The binder covers a mostly helical surface of a DUF2019 domain-containing protein from Archangiaceae, where exposed hydrophobic side chains lie among charged and polar ones. It is a 66-residue minibinder that meets this surface with two helices.

Target sequence: MKKARLKELSIEQLIEMTRTASAERWRTINAGKSKDGNRMFDLLVAIRRELRARGLDAQRQLLGLIDDPEPGTRCWAAVSVLEFAPGEGERVLAELAKLPDSLVGFSAEMTLEQWKAGTFKPL

Starting binder: MSRNARDAEFETRMQFFKPGLEKLRERLDAADPNSEEGRSVRRLLIAYLEEVIDFLEDYARRARRR

Structure prediction before any mutation:
């Protein structure tokens, strides 16, 4: 979906797209189809920027995803909320970092480390 | 996307990737290569490198379309 169409979507629609794209991204990477995962990354960043542009009330709706059953969704949501809900973001990233043999767990570990060091720059 | 925005995105993605690669290399060096830990680190490193390569290929492709 092109970025111009995102401005026409409701916050609820943007949150649901975040849920489905984040879950699909990590399933795709785990299946060895990383190019589809990179396309989902671009969409997820575009949605995050749109929610950011709409303001804090819109961004807070991402908190509904931090308990999602999909680890990829929990990870994306936790990163997204760090700047306005750092306690919740840090908690979820720390939990995800305990996942063994997992790219999402390693990504969560690296994000949390850089966030605590003050060097993490979210897209 | 402007050249400045692409350069900033590239730098941001690479600043995230580089420390992760360094950490996985350190774990690989420390692990017994015949252990499950060693095999796990190798799988993670290969997956991480593939993500980096896919990003770089996409970045290069977009730069050529200007």
């Amino acid at each position: 979906m092109k970025k111009a169409r995102l401005k026409e979507l409701s916050i609820e629609q943007l949150i649901e797209m975040t849920r489905t794209a984040s879950a699909e991204r990590w399933r795709t990477i785990n299946a060895g189809k990383s190019k589809d995962g990179n396309r989902m990354f671009d969409l997820l960043v575009a949605i995050r920027r749109e929610l950011r542009a709409r303001g804090l009330d819109a961004q807070r709706q991402l908190l509904g995803l931090i308990d999602d059953p999909e680890p990829g969704t929990r990870c994306w949501a936790a990163v997204s909320v760090l700047e306005f809900a750092p306690g919740e973001g840090e908690r979820v990233l720390a939990e995800l970092a305990k996942l063994p043999d997992s790219l999402v767990g390693f990504s969560a570990e690296m994000t949390l480390e850089q966030w605590k060091a003050g060097t993490f720059k979210p897209l | 996307m402007s050249r400045n925005a692409r350069d900033a995105e590239f730098e941001t993605r690479m600043q995230f990737f580089k420390p992760g690669l360094e950490k996985l290399r350190e774990r690989l060096d420390a692990a017994d290569p015949n252990s499950e830990e060693g095999r796990s680190v190798r799988r993670l490193l290969i997956a991480y490198l593939e993500e980096v390569i896919d990003f770089l290929e996409d970045y290069a492709r977009r730069a050529r379309r200007r």

Every structure and outcome here is a computational prediction, and none comes from an assay. Each variant changes the current lead, the best binder so far, and is compared with it.

## Position 15

Is Q15Y worth making? Probably not; binding is predicted to fall.

On the binder's first helix, Gln15 only grazes the target's Gln114 and Lys121. Tyrosine packs against target Thr119 and Lys121 and hydrogen-bonds to the Thr119 backbone. However, binder Thr12 loses target Lys121 and binder Phe16 loses target Thr111, so the ring may gain its contacts at its neighbours' expense.

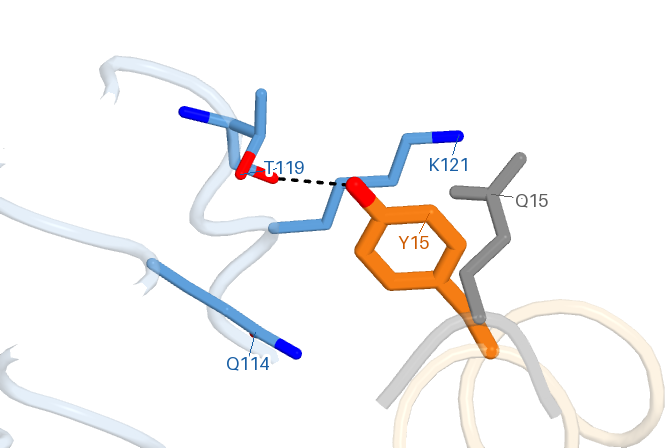
Q15Y, with the old side chain gray, the new one orange, and target Gln114, Thr119 and Lys121 blue. In every panel, a dashed line is a polar contact in that particular model; the text goes by what most predictions agree on, which may be fewer bonds.

## Positions 16, 47, 48 and 51

Stronger or weaker: which describes binding with F16H+A47Y+Y48F+E51W? Much weaker, by prediction.

Binder Phe16 nestles among target Met110, Thr111, Gln114 and Phe120. Histidine keeps only Met110 and adds a hydrogen bond to target Ser107. On the second helix, Phe48 preserves the old packing, while Tyr47 and Trp51 add more. Losing the phenylalanine's fit is a plausible cause, though no change is isolated.

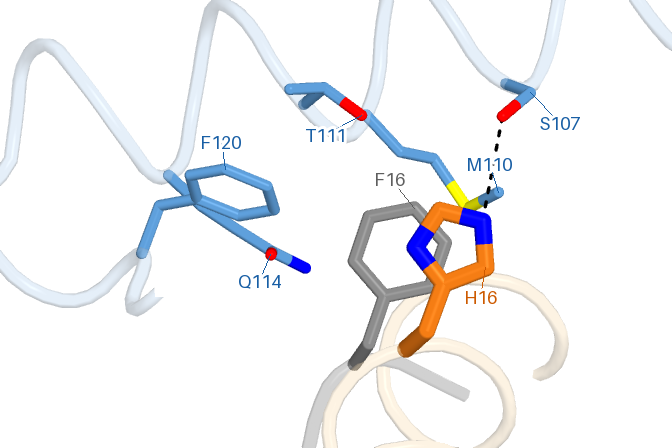
F16H with target Ser107, Met110, Thr111, Gln114 and Phe120.

## Positions 20, 24, 48 and 51

What is the expected outcome of G20E+L24I+Y48G+E51I? Probably greatly diminished binding.

The variant cannot be placed reliably, so only the old contacts offer clues. Glycine removes the binder ring that covers target Leu103 and Phe106, and isoleucine cannot replace binder Glu51's salt bridge to target Arg25. Binder Glu20 might also bring charge against a hydrophobic patch.

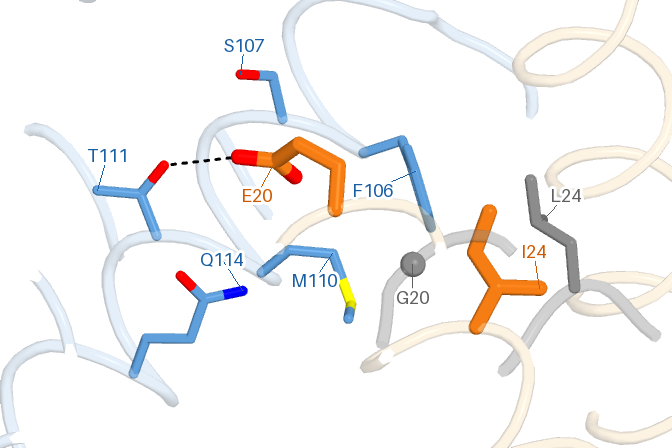
G20E+L24I with target Phe106, Ser107, Met110, Thr111 and Gln114.

## Position 40

Is S40K a good or bad idea for binding? Probably bad; predicted affinity drops.

On the binder's second helix, Ser40 hydrogen-bonds to target Asp101. Lysine forms a salt bridge there instead, but binder Arg43 loses its own bridge to that aspartate. The two positive side chains may be competing for one partner.

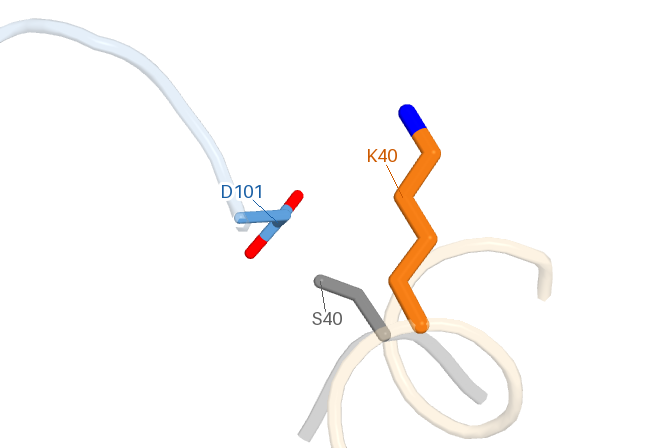
S40K beside target Asp101.

## Positions 15, 44, 48 and 51

Would Q15T+L44R+Y48T+E51S be worthwhile? Probably not; binding is predicted to fall steeply.

No dependable pose emerges. In the current lead, binder Leu44 and Tyr48 together cover target Ser102, Leu103 and Phe106. A charged arginine and a short threonine would probably cover that largely oily surface poorly, although the other changes may contribute.

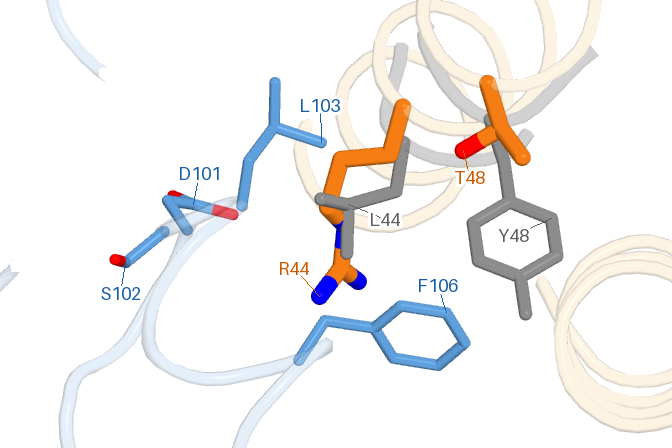
L44R+Y48T with target Asp101, Ser102, Leu103 and Phe106.

## Position 48

Does Y48W make binding stronger or weaker? Stronger, according to the prediction.

Like the tyrosine, binder Trp48 rests on target Leu103 and Phe106, and it also reaches Ser107. Nearby, binder Ala47 now meets target Leu103, and binder Glu51 meets target Ile29. The broader ring seems to seat the second helix more snugly. This variant becomes the current lead.

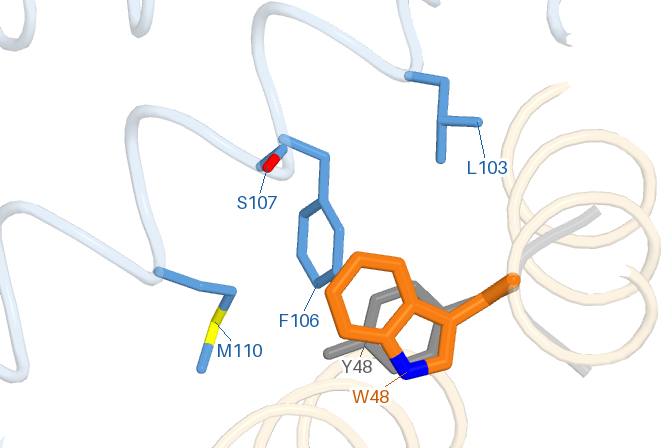
Y48W with target Leu103, Phe106, Ser107 and Met110.

## Positions 1, 9, 24 and 51

What should we expect from M1E+E9K+L24H+E51F? Probably a large loss of binding.

Lysine might relieve the repulsion between binder Glu9 and target Asp42, but the modelled complex is too uncertain to tell. Binder Leu24's packing on target Phe106 is put at risk, and phenylalanine cannot keep binder Glu51's bridge to target Arg25. Binder Met1 has no steady contact to lose.

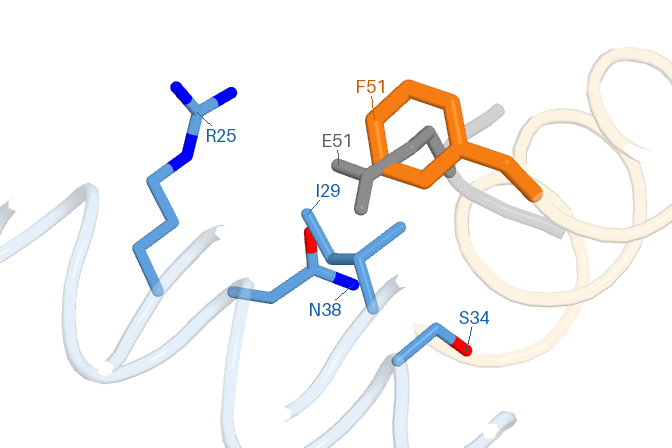
E51F with target Arg25, Ile29, Ser34 and Asn38.

## Positions 15, 20, 25 and 44

Q15S+G20S+R25Q+L44Q: good idea or bad? Likely bad; computed binding drops.

Binder Ser20 gains contact with target Phe106, but Ser15 gives up the hydrogen bond that Gln15 makes to target Lys121 in the current lead. Binder Gln44 loses target Ser102, while binder Arg27 and Trp48 lose target Phe106 and Leu103, respectively. Position 25 has no steady contact either way. Thinner packing may explain the decline.

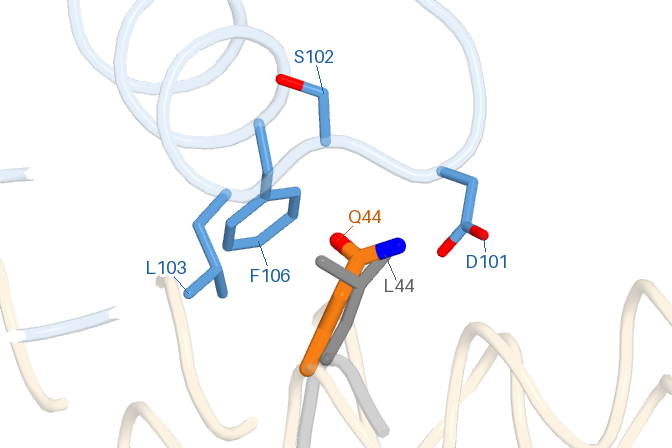
L44Q with target Asp101, Ser102, Leu103 and Phe106.

## Position 44

Is L44Q worth making alone? Probably not; a fall in binding is predicted.

Binder Leu44 sits against target Ser102 and Leu103, whereas glutamine merely brushes that area. A polar amide appears to be a poor substitute for leucine's hydrocarbon here, which could account for some of the previous variant's decline.

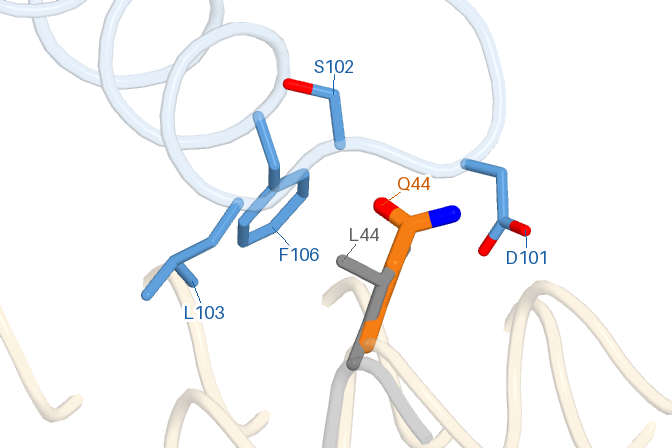
L44Q alone, beside target Asp101, Ser102, Leu103 and Phe106.

## Position 13

Which word fits binding after R13Y, stronger or weaker? Weaker, and by a wide predicted margin.

Binder Arg13 lies along target Phe41 and Leu123 and hydrogen-bonds to Asn38, despite the like charge of target Arg25 nearby. Tyrosine only skims Phe41, and new contacts elsewhere do not compensate. Arginine's flexible reach and polar tip apparently suit this site better than a rigid ring.

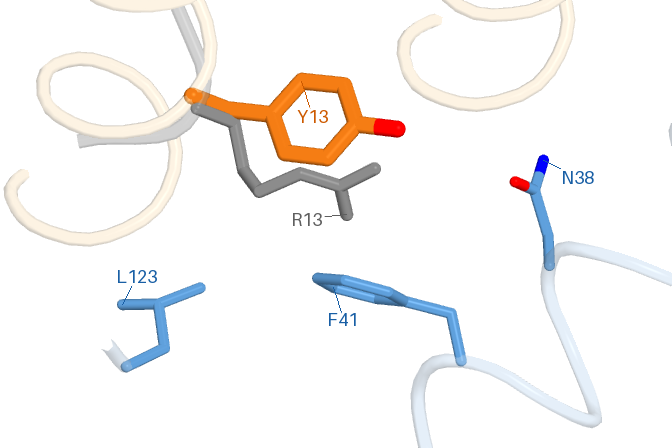
R13Y with target Asn38, Phe41 and Leu123.

## Positions 9, 20, 50 and 51

What is the expected effect of E9D+G20S+E50G+E51M? Probably improved binding.

Binder Glu9 sits near the similarly charged target Asp42, whereas the shorter Asp9 forms a salt bridge with target Arg49. Binder Ser20 packs against target Phe106 and Met110, which glycine hardly reaches.

On the binder's second helix, Gly50 makes a backbone hydrogen bond to target Ser34, where glutamate has no steady contact. Binder Met51 gives up the bridge to target Arg25, keeps Ile29 and bonds to Asn38 through its own backbone. Better charge pairing and closer packing may both help, but no change can take sole credit. All four join Trp48 in the current lead.

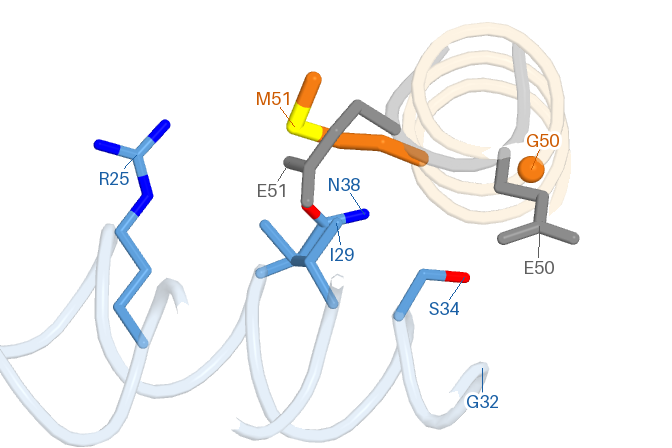
E50G+E51M with target Arg25, Ile29, Gly32, Ser34 and Asn38.

## Positions 9, 13, 47 and 54

Is D9T+R13K+A47S+D54S a good move or a bad one? Probably bad; modelled affinity declines.

Binder Thr9 loses the salt bridge to target Arg49, and binder Ser54 loses the one Asp54 makes to target Lys35. Binder Lys13 keeps target Phe41 but not Leu123, while binder Ser47 still touches target Leu103. Removing both acids is a reasonable suspect.

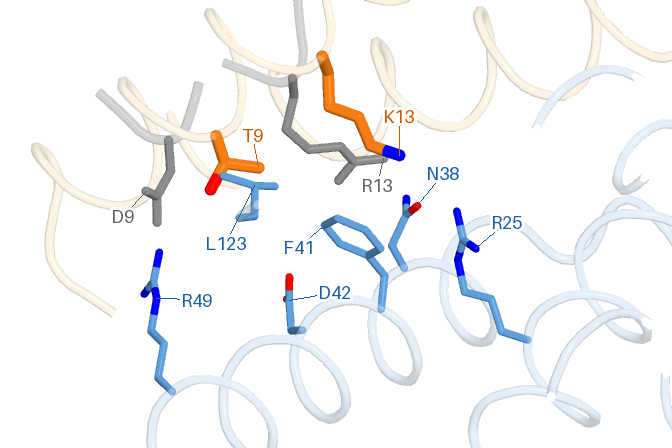
D9T+R13K with target Arg25, Asn38, Phe41, Asp42, Arg49 and Leu123.

## Positions 12, 13, 55 and 66

Would T12I+R13Y+F55G+R66M pay off? Probably not; binding is predicted to fall sharply.

Binder Ile12 keeps threonine's contacts with target Lys121 and Leu123, and positions 55 and 66 have little or no contact before or after. Binder Tyr13 loses target Phe41 and Leu123. Its earlier result alone makes R13Y the likeliest cause, though Gly55 could also loosen the binder's helix.

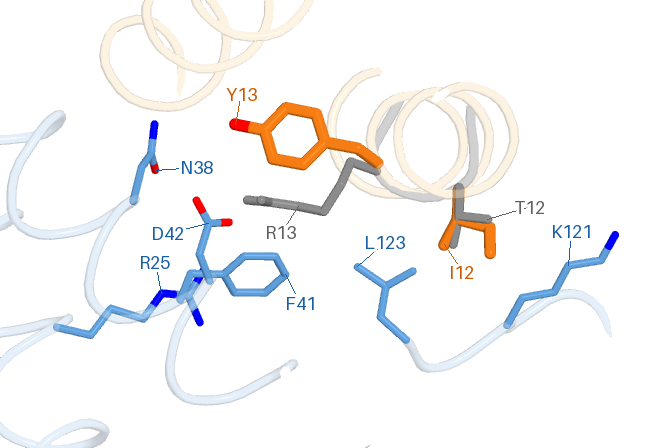
T12I+R13Y with target Arg25, Asn38, Phe41, Asp42, Lys121 and Leu123.

## Positions 12, 27, 50 and 54

Is binding stronger or weaker with T12I+R27Q+G50A+D54F? Weaker, the prediction says.

Binder Gln27 loses the salt bridge to target Glu109, and binder Ala50 loses the backbone bond to target Ser34. Binder Phe54 leans on target Ser34 and Lys35 without aspartate's hydrogen bonds or charge pairing, while binder Ile12 preserves the old contacts. Packing seems unable to replace these polar links.

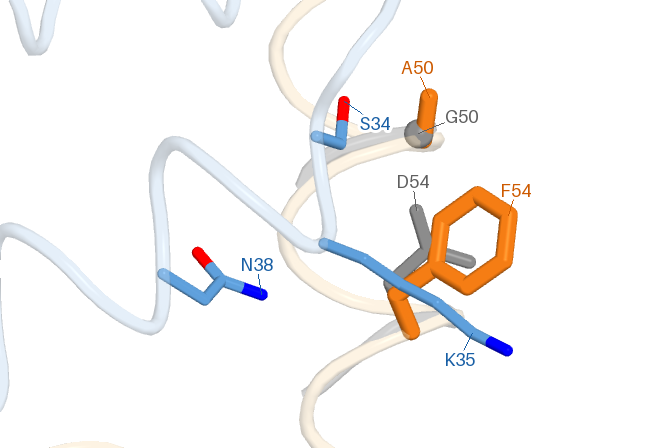
G50A+D54F with target Ser34, Lys35 and Asn38.

## Positions 13, 16, 27 and 54

How is R13E+F16L+R27H+D54N expected to fare? Binding is probably much diminished.

Binder Glu13 scarcely reaches target Phe41, the smaller Leu16 loses target Met110, and binder His27 loses target Glu109. Binder Asn54 still makes hydrogen bonds but has no charge for target Lys35. With so many sites disturbed, the blame cannot be divided.

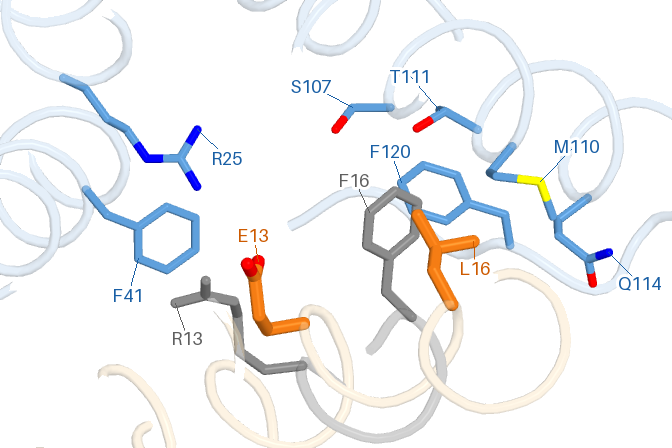
R13E+F16L with target Arg25, Phe41, Ser107, Met110, Thr111, Gln114 and Phe120.

## Positions 12, 15, 23 and 51

Good or bad for binding: T12V+Q15L+K23Y+M51H? Likely bad; predicted affinity drops a long way.

Binder Lys23 lays its chain across target Phe106 and Met110 and pairs its charge with Glu113. Tyrosine keeps the packing but loses that bridge. It hydrogen-bonds to target Glu109, which loses its own bridge to binder Arg27. Binder Val12 also loses target Lys121, and binder positions 50 and 51 lose their backbone bonds to the target. These losses may add up.

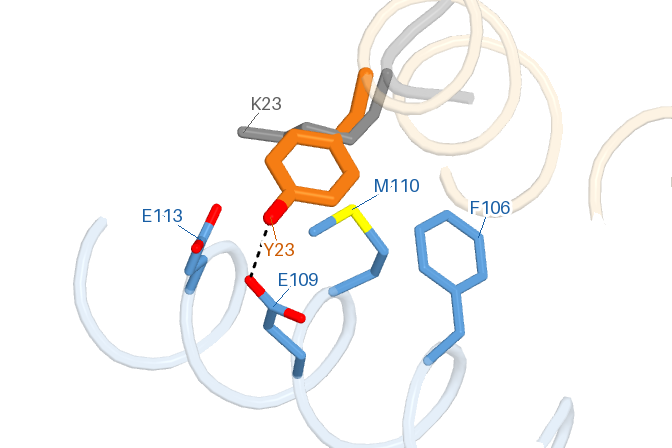
K23Y with target Phe106, Glu109, Met110 and Glu113.

## Positions 12, 44, 51 and 54

Is T12D+L44Y+M51S+D54G worth adopting? Probably not; a large fall in binding is predicted.

Binder Asp12 trades its packing for a bridge to target Arg49, and binder Tyr44 meets target Phe106 and Ser107 instead of Ser102 and Leu103. Binder Ser51 loses target Ile29, and binder Gly54 loses target Ser34 and Lys35. With binder Phe16 also leaving target Met110, the helices appear to shift into a poorer fit.

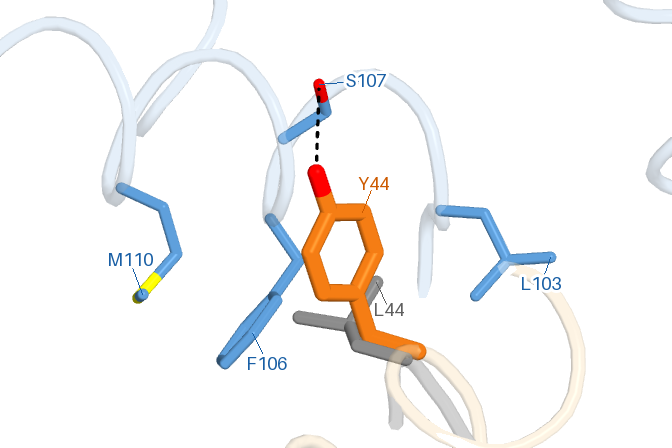
L44Y with target Leu103, Phe106, Ser107 and Met110, the old binder overlaid on the new pose.

## The resulting design

The best design overall carries Y48W and E9D+G20S+E50G+E51M. It is predicted to bind far better than the start, with a confidently modelled interface.

Final binder: MSRNARDADFETRMQFFKPSLEKLRERLDAADPNSEEGRSVRRLLIAWLGMVIDFLEDYARRARRR

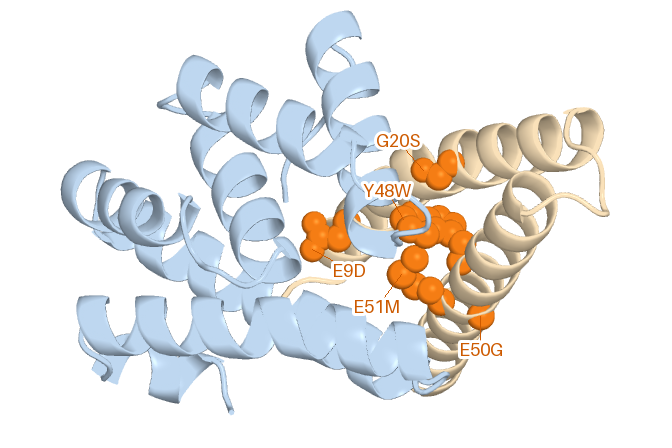
The final complex, with the target pale blue, the binder pale orange and side chains that differ from the start as orange spheres.

What does this target want from a binder? The predictions favor hydrophobic cover over target Leu103, Phe106 and Met110, supplied by binder Phe16, Leu24, Leu44 and Trp48, with small Ser20 fitting alongside. Single changes give the firmest evidence, preferring tryptophan to tyrosine at binder position 48, leucine to glutamine at 44, and arginine to tyrosine at 13.

Around that core, they favor matched charges: binder Asp9, Lys23, Arg27, Arg43 and Asp54 pair with target Arg49, Glu113, Glu109, Asp101 and Lys35, respectively. Binder Gly50 and Met51 add backbone hydrogen bonds, with methionine covering target Ile29. Most of these preferences come from combined changes and are less certain.

The predictions argue against shrinking the core side chains or making them polar, stripping the surrounding salt bridges, and adding side chains such as binder Tyr15 or Lys40, whose new contacts come with losses for their neighbours.